The target is the bacterial pyrroloquinoline quinone biosynthesis protein PqqD.

Target sequence: MEPTDLKDLTFSKKEDFVTREIAGETIIVPIRKQAGDLESIYTLNELGTTIWGMIDGKTKVSKIIEAIHENYNTSRENAARDVVEFLQSLEEARLIQSSK

Starting nanobody, numbered sequentially along its chain: QVQLQESGGGLVQAGGSLRLSCTTSGRTDDIFTVSWFRQAPGEEREFVGAITKRSGSTYYADSVKGRFTISRDNAKNTFYLQMNSLKTEDTAVYYCAANTNIMNGFPAEAYDYWGQGTQVTVSS

Modelled complex:
Amino acid sequence: MEPTDLKDLTFSKKEDFVTREIAGETIIVPIRKQAGDLESIYTLNELGTTIWGMIDGKTKVSKIIEAIHENYNTSRENAARDVVEFLQSLEEARLIQSSK
Amino acid sequence: QVQLQESGGGLVQAGGSLRLSCTTSGRTDDIFTVSWFRQAPGEEREFVGAITKRSGSTYYADSVKGRFTISRDNAKNTFYLQMNSLKTEDTAVYYCAANTNIMNGFPAEAYDYWGQGTQVTVSS
């Protein structure tokens, strides 16, 4: 999904998951499912863990992109691509939802 | 680009043990997760287990929990699948696969790089 302007959107985490951070990586586990249901478990690398921590219902995507550009030695274009693609993956997995 | 190559397959009697290796090369610093899959004739690929490269967190399918162990040696760029208490239903071609993405799920579609596979045959 490549909406005309994602940068003004905010996202919030859905409620039916819990997370655990281990060594700078994140595990996302559904609350309502058995521990053996691996199709609903996701892992995030260090960059994903950082972006995930900024998803709070009030931080605009443009601010997330700027933070990644500033804190990772990467171009603003690369940061935007990485952030947008990651948010789309989270939304497709039903882990986040747009706010406004 | 990441290349993977499995080794260590073979014939083993039921109840026996076997260790598979997955050697990675190329842009190995990009690897987030290495996973093992298996495929028996006429069946779809089945997830066996996964390990994250940096943290070493492991995940296993219910069918292999308690019998199989995944480990890594990051200095050798090698990942291992230790298979104990083997059953005839464990007979399959075993594949290792790597994911370099920011977010990983466990379905086969999440993996961009695959080895050629190694045959494991468990006899009764």
């Amino acid at each position: 999904m490549e909406p005309t302007d994602l940068k003004d959107l905010t996202f919030s985490k859905k409620e039916d998951f819990v997370t655990r951070e281990i060594a700078g990586e994140t595990i996302i586990v559904p609350i309502r499912k058995q521990a053996g249901d691996l199709e609903s478990i996701y892992t995030l690398n260090e960059l994903g863990t950082t972006i995930w921590g900024m998803i709070d219902g009030k931080t605009k995507v443009s601010k997330i992109i700027e933070a990644i550009h500033e804190n990772y030695n990467t171009s603003r274009e690369n940061a935007a691509r990485d952030v947008v693609e990651f948010l789309q993956s989270l939304e497709e997995a039903r882990l986040i939802q747009s706010s406004k | 680009q990441v290349q993977l190559q499995e080794s260590g397959g073979g014939l083993v009697q039921a109840g026996g043990s076997l260790r598979l290796s997955c050697t990675t090369s190329g842009r190995t610093d990009d690897i987030f997760t290495v996973s093992w899959f298996r495929q028996a004739p006429g069946e779809e690929r089945e997830f066996v287990g996964a390990i994250t490269k940096r943290s070493g967190s492991t995940y296993y399918a219910d069918s292999v929990k308690g019998r199989f162990t995944i480990s890594r040696d990051n200095a050798k760029n090698t990942f291992y699948l230790q298979m104990n208490s083997l059953k005839t239903e464990d007979t399959a071609v075993y594949y290792c696969a790597a994911n370099t993405n920011i977010m990983n799920g466990f379905p086969a579609e999440a993996y961009d790089y695959w080895g050629q596979g190694t045959q494991v045959t468990v006899s009764s």

Every structure and change in binding described here is a computed prediction, not a measurement.

## Variant 1: S57R and I102M

Problem: In the binder, S57 in CDR2 grazes target I22. I102 in CDR3 shares a backbone hydrogen bond with target N45 and rests against N45, L47, D82 and F86. What do S57R and I102M together do to binding?

Solution: They greatly strengthen predicted binding, and this variant becomes the working design. R57 lies against target I22 and I27, while M102 keeps the old contacts and adds target G48 and I51. Binder F32 loses contact with target E25, and binder Y59 with target I27. Both longer side chains probably cover more nonpolar surface, but their contributions cannot be separated.

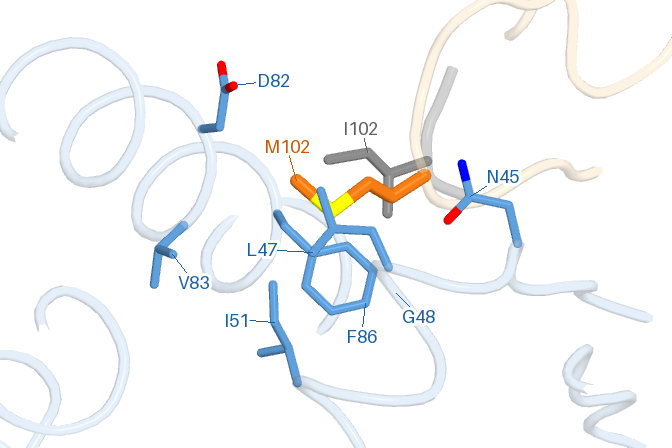
I102M near target N45, L47, G48, I51, D82 and F86, with the old side chain gray, the new one orange and target residues blue. Only one of the repeated predictions is pictured each time, with dashes for its possible hydrogen bonds; only those that persist from model to model count as bonds in the text.

## Variant 2: Y59F

Problem: Binder Y59 in CDR2 rests on target T43. Would ordering Y59F give you a better binder than you have now?

Solution: No, the prediction is an equivalent binder, so Y59 stays. F59 touches target I27 and T43, suggesting that the ring serves about as well without its hydroxyl.

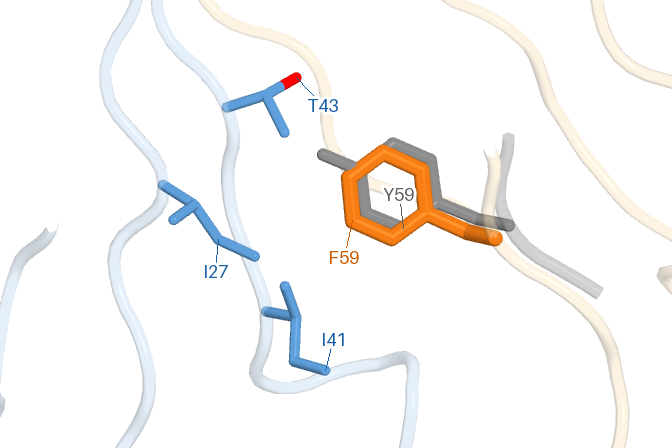
Y59F beside target I27, I41 and T43.

## Variant 3: R54P and F106M

Problem: Binder R54 in CDR2 forms a salt bridge with target E46, and binder F106 in CDR3 leans on target I41. How does a variant with R54P and F106M fare against the working design?

Solution: It is predicted to fare far worse and is dropped. No reliable bound arrangement emerges. Proline may distort CDR2, or methionine may substitute poorly for the ring.

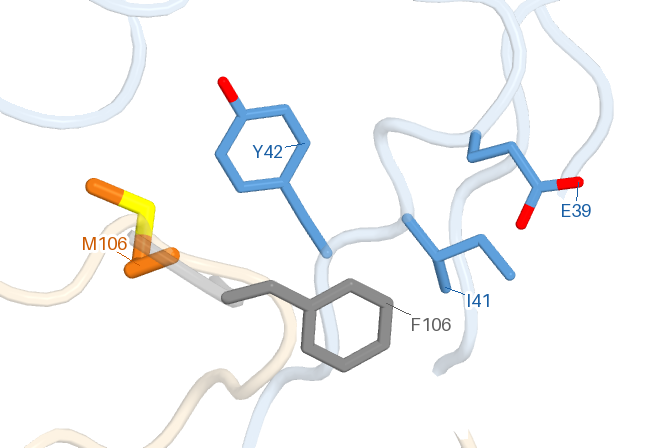
F106M laid onto the working design's pose, near target E39, I41 and Y42.

## Variant 4: N104Y

Problem: Binder N104 in CDR3 hydrogen-bonds to target T43, backbone to backbone. True or false: N104Y would boost affinity.

Solution: False; predicted affinity falls sharply, so N104 stays. The variant cannot be placed confidently on the target. Tyrosine could in principle make the same backbone bond, so the contacts do not explain the loss.

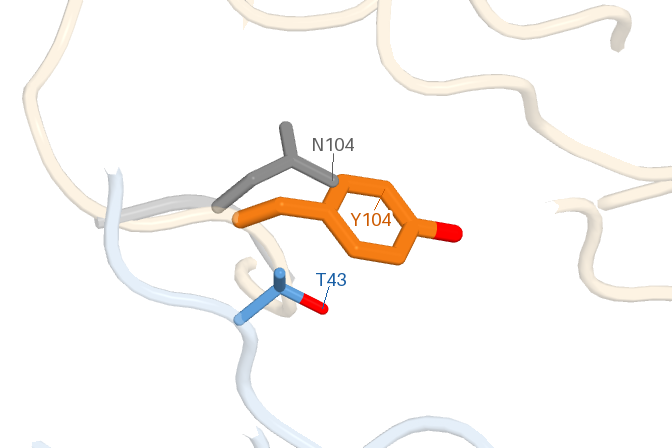
N104Y beside target T43.

## Variant 5: N101G and N104F

Problem: In the binder's CDR3, N101 brushes target N45, while N104 bonds to the backbone of target T43. What do N101G and N104F do to binding?

Solution: They weaken predicted binding, and neither is kept. G101 still brushes target N45, and F104 keeps the backbone bond while also pressing against target T43. These contacts reveal no cause, though glycine's flexibility or the ring's bulk might unsettle the loop.

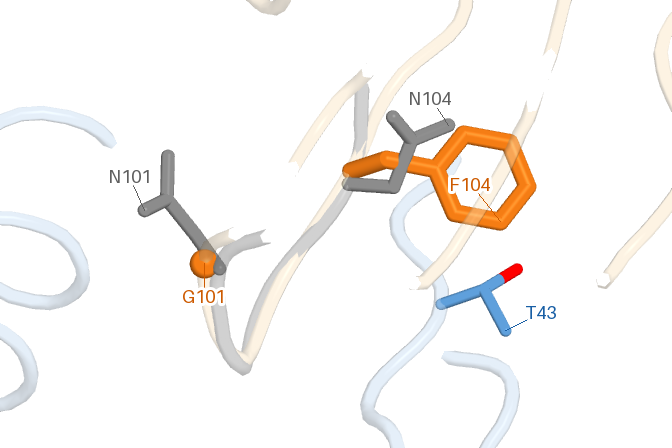
N104F and N101G, with target T43.

## Variant 6: F32L and Y59V

Problem: Binder F32 in CDR1 lies across target T43, L44 and N45, and binder Y59 also meets T43. Would ordering F32L with Y59V give you a better binder?

Solution: No, a much worse one is predicted, and the pair is set aside. Its position on the target is uncertain. Two smaller, branched side chains probably cover less surface than the rings they replace.

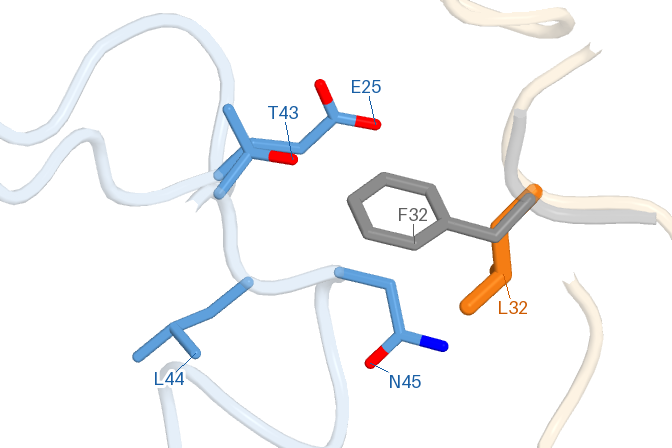
F32L laid onto the working design's pose, near target E25, T43, L44 and N45.

## Variant 7: M102P

Problem: Binder M102 bonds to the backbone of target N45 and nestles among N45, L47, G48, I51, D82 and F86. How does M102P fare compared with the working design?

Solution: It fares far worse in the prediction, with no dependable pose, so M102 stays. Proline lacks a backbone NH and methionine's reach, so it may disrupt both the backbone pairing and the packing against the target's helices.

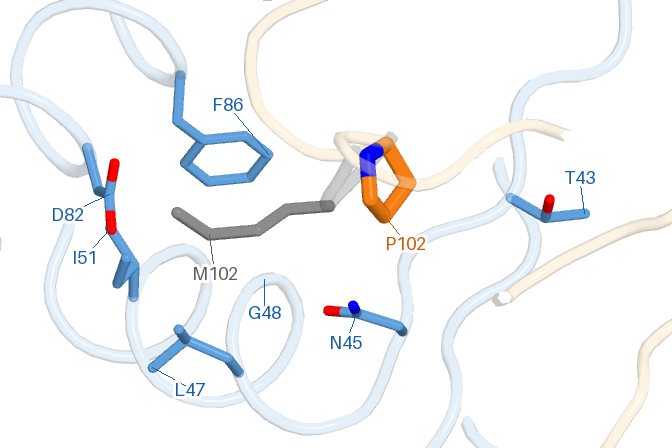
M102P laid onto the working design's pose, among target N45, L47, G48, I51, D82 and F86.

## Variant 8: F106R

Problem: Binder F106 sits against target I41. True or false: F106R would raise affinity.

Solution: False; computed affinity drops steeply, and F106 remains. The modelled complex is too uncertain to show contacts, but a charged group is probably a poor partner for nonpolar isoleucine.

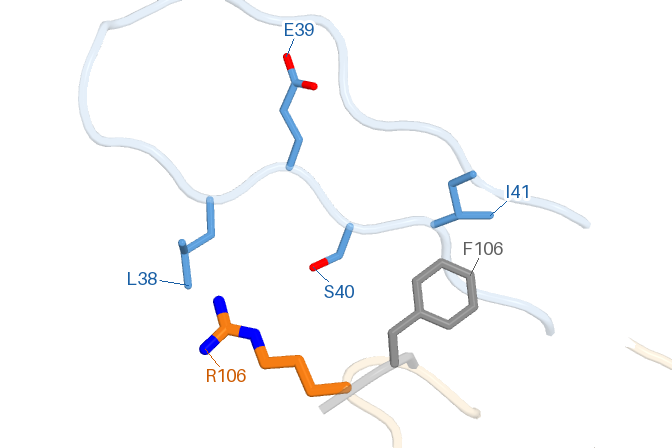
F106R near target L38, E39, S40 and I41.

## Variant 9: F32L

Problem: Binder F32 covers target T43, L44 and N45. What does F32L alone do to binding?

Solution: It greatly weakens predicted binding and is rejected. No trustworthy pose results. Leucine is also hydrophobic, so the site seems to need the ring's flat shape. This replacement could account for variant 6, leaving the effect of Y59V unknown.

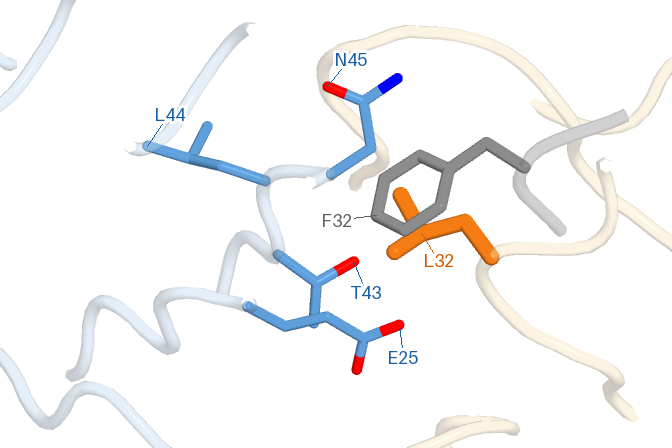
F32L beside target E25, T43, L44 and N45.

## Variant 10: Y59S

Problem: Binder Y59 contacts target T43. Would ordering Y59S give you a better binder?

Solution: No, it is expected to be far worse, so Y59 stays. The binder finds no convincing placement. Since phenylalanine is tolerated here, losing the aromatic ring is the likely cause.

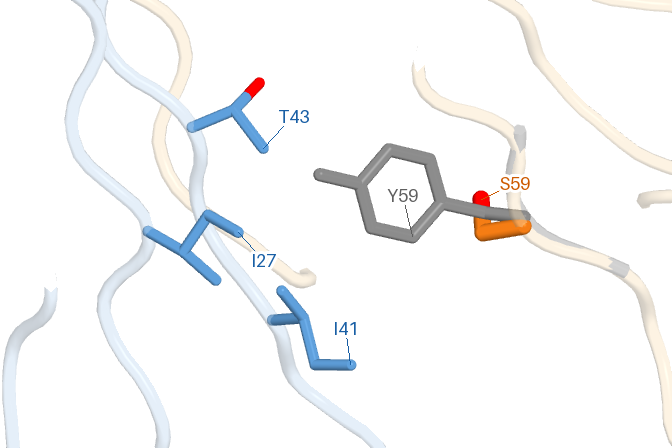
Y59S laid onto the working design's pose, near target I27, I41 and T43.

## Variant 11: F32Y and M102L

Problem: Binder F32 rests on target T43, L44 and N45, while binder M102 bonds to N45 and reaches the target's helices. How does a variant with F32Y and M102L fare against the working design?

Solution: It is predicted to fare much worse and is discarded. Its bound geometry is unclear. The added hydroxyl may not fit, or branched leucine may lack methionine's reach; the pair does not isolate either effect.

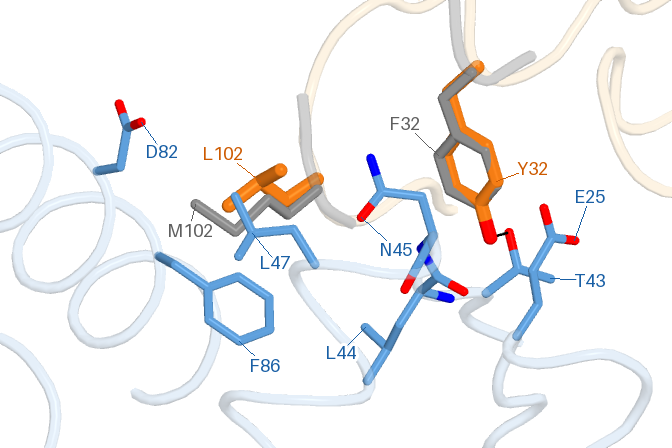
M102L and F32Y among target E25, T43, L44, N45, L47, D82 and F86.

## Variant 12: R54H

Problem: Binder R54 makes a salt bridge with target E46. True or false: R54H would boost affinity.

Solution: False; predicted affinity stays about level, and R54 is retained. H54 gives up the bridge and only skims target E25. The bridge apparently adds little, perhaps because water competes for both charges.

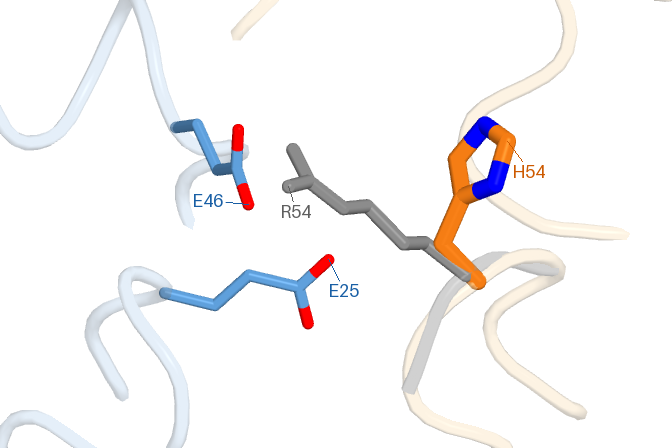
R54H near target E25 and E46.

## Variant 13: F32H

Problem: Binder F32 lies over target T43, L44 and N45. What does F32H do to binding?

Solution: It weakens modelled binding, so F32 stays. H32 keeps all three contacts and adds a hydrogen bond to target T43. Its flat ring may explain why it does better than leucine, while the new bond may not repay the cost of burying a polar group.

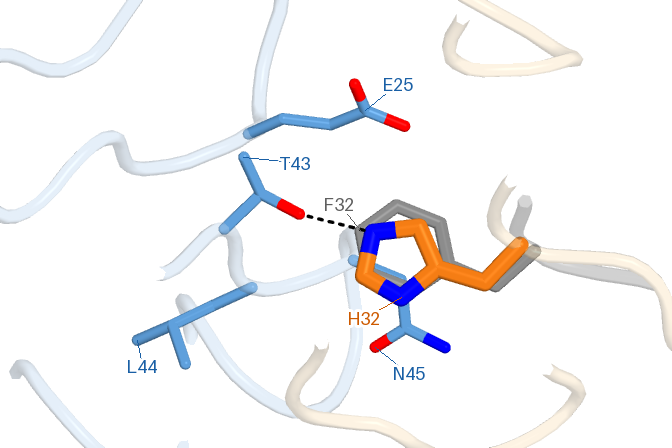
F32H beside target E25, T43, L44 and N45.

## Variant 14: R54Y and S55G

Problem: In the binder's CDR2, R54 pairs with target E46 and S55 hydrogen-bonds to target E25. Would ordering R54Y with S55G give you a better binder?

Solution: No, the prediction is a far worse binder with no well-defined pose, and neither replacement is kept. R54H suggests the salt bridge is dispensable, so suspicion falls on losing serine's bond, loosening the loop or adding tyrosine's bulk.

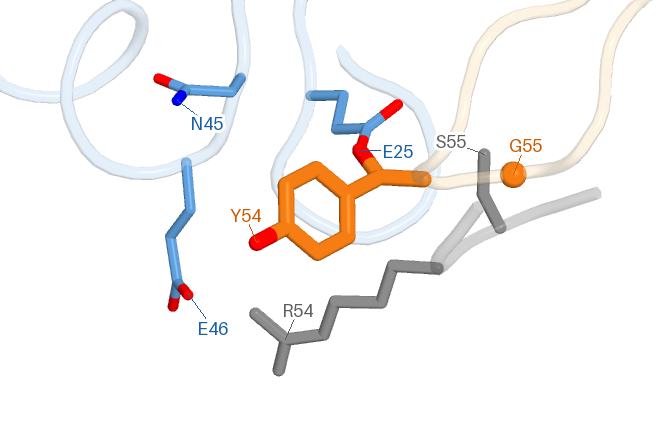
R54Y and S55G near target E25, N45 and E46.

## Variant 15: P107R

Problem: Binder P107 in CDR3 has no consistent contact with the target. How does P107R fare compared with the working design?

Solution: It is predicted to fare better, and R107 joins the working design. Arginine reaches target E39 and lies against it. Its positive charge probably suits that acidic residue, and removing proline may also let the loop adjust.

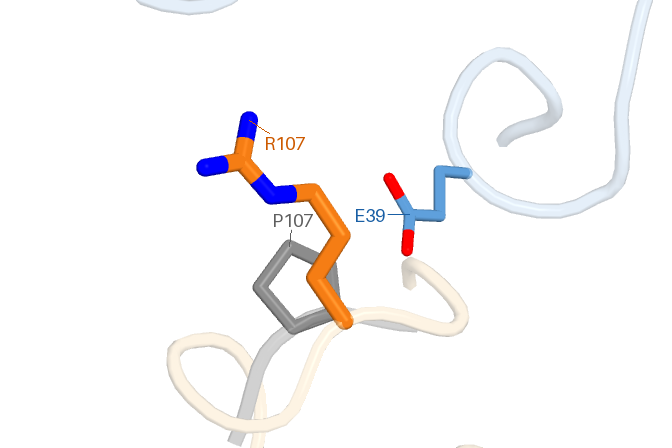
P107R beside target E39.

## Variant 16: G105V

Problem: Binder G105 in CDR3 makes only glancing contact with target I41 and Y42. True or false: G105V would raise affinity.

Solution: True, predicted affinity goes up, and V105 is carried forward. Valine settles against target Y42. Binder F106 gains contact with target T43 and binder R107 hydrogen-bonds to the backbone of target E39, although binder M103 loses target F86. Valine plausibly fills a gap and steadies the loop.

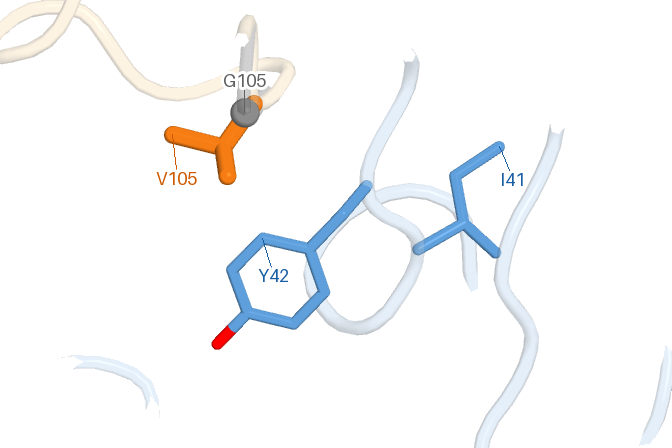
G105V beside target I41 and Y42.

## Variant 17: F32Q

Problem: Binder F32 still rests on target T43, L44 and N45. What does F32Q do to binding?

Solution: It severely weakens predicted binding, so F32 stays. Q32 hydrogen-bonds to target N45 and binder Y59 gains contact with target T43, but the ring's packing is gone. As with histidine, a polar bond appears to be poor compensation for phenylalanine.

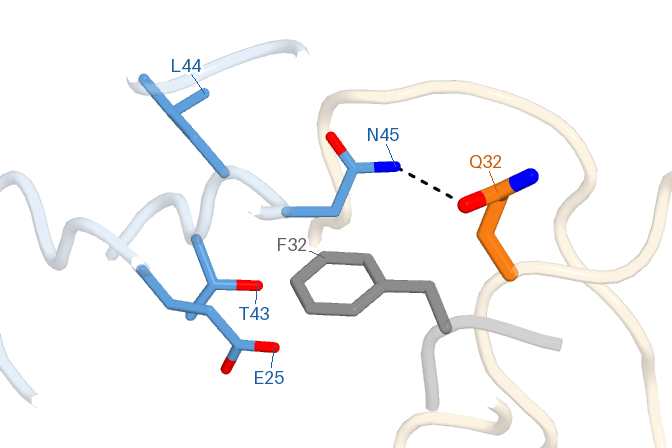
F32Q beside target E25, T43, L44 and N45.

## What PqqD wants from a binder

The best design overall is variant 16, which carries S57R, I102M, G105V and P107R. It is predicted to bind far better than the start, with a confidently modelled interface.

Final sequence: QVQLQESGGGLVQAGGSLRLSCTTSGRTDDIFTVSWFRQAPGEEREFVGAITKRSGRTYYADSVKGRFTISRDNAKNTFYLQMNSLKTEDTAVYYCAANTNMMNVFRAEAYDYWGQGTQVTVSS

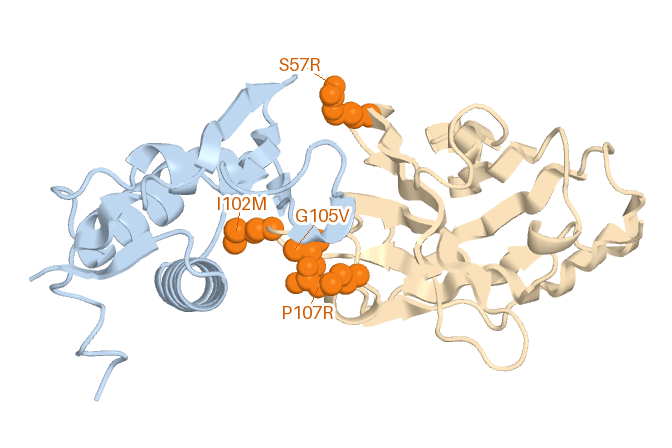
The whole final complex, with the target pale blue, the binder pale orange and side chains that differ from the start as orange spheres.

The predictions favor a CDR3 that pairs its backbone with the target's, from binder positions 102 and 104 to target N45 and T43, and surrounds those bonds with nonpolar side chains. Long, flexible M102 reaches the target's helices, M103 and V105 meet target Y42, and aromatic F106 covers target L38, I41 and T43. Asparagine is the preferred residue among those tried at 104, and arginine at 107 extends the interface to target E39.

Outside CDR3, they favor phenylalanine at binder position 32 and either tyrosine or phenylalanine at 59. Binder R57 against target I22 and I27, and binder S55 bonded to target E25, look worth keeping, though neither is tested alone. Position 54 accepts histidine as well as arginine.

The predictions argue against removing the rings at binder positions 32, 59 and 106, trading the packing at 32 for a hydrogen bond, placing proline at 102, or placing tyrosine at 104.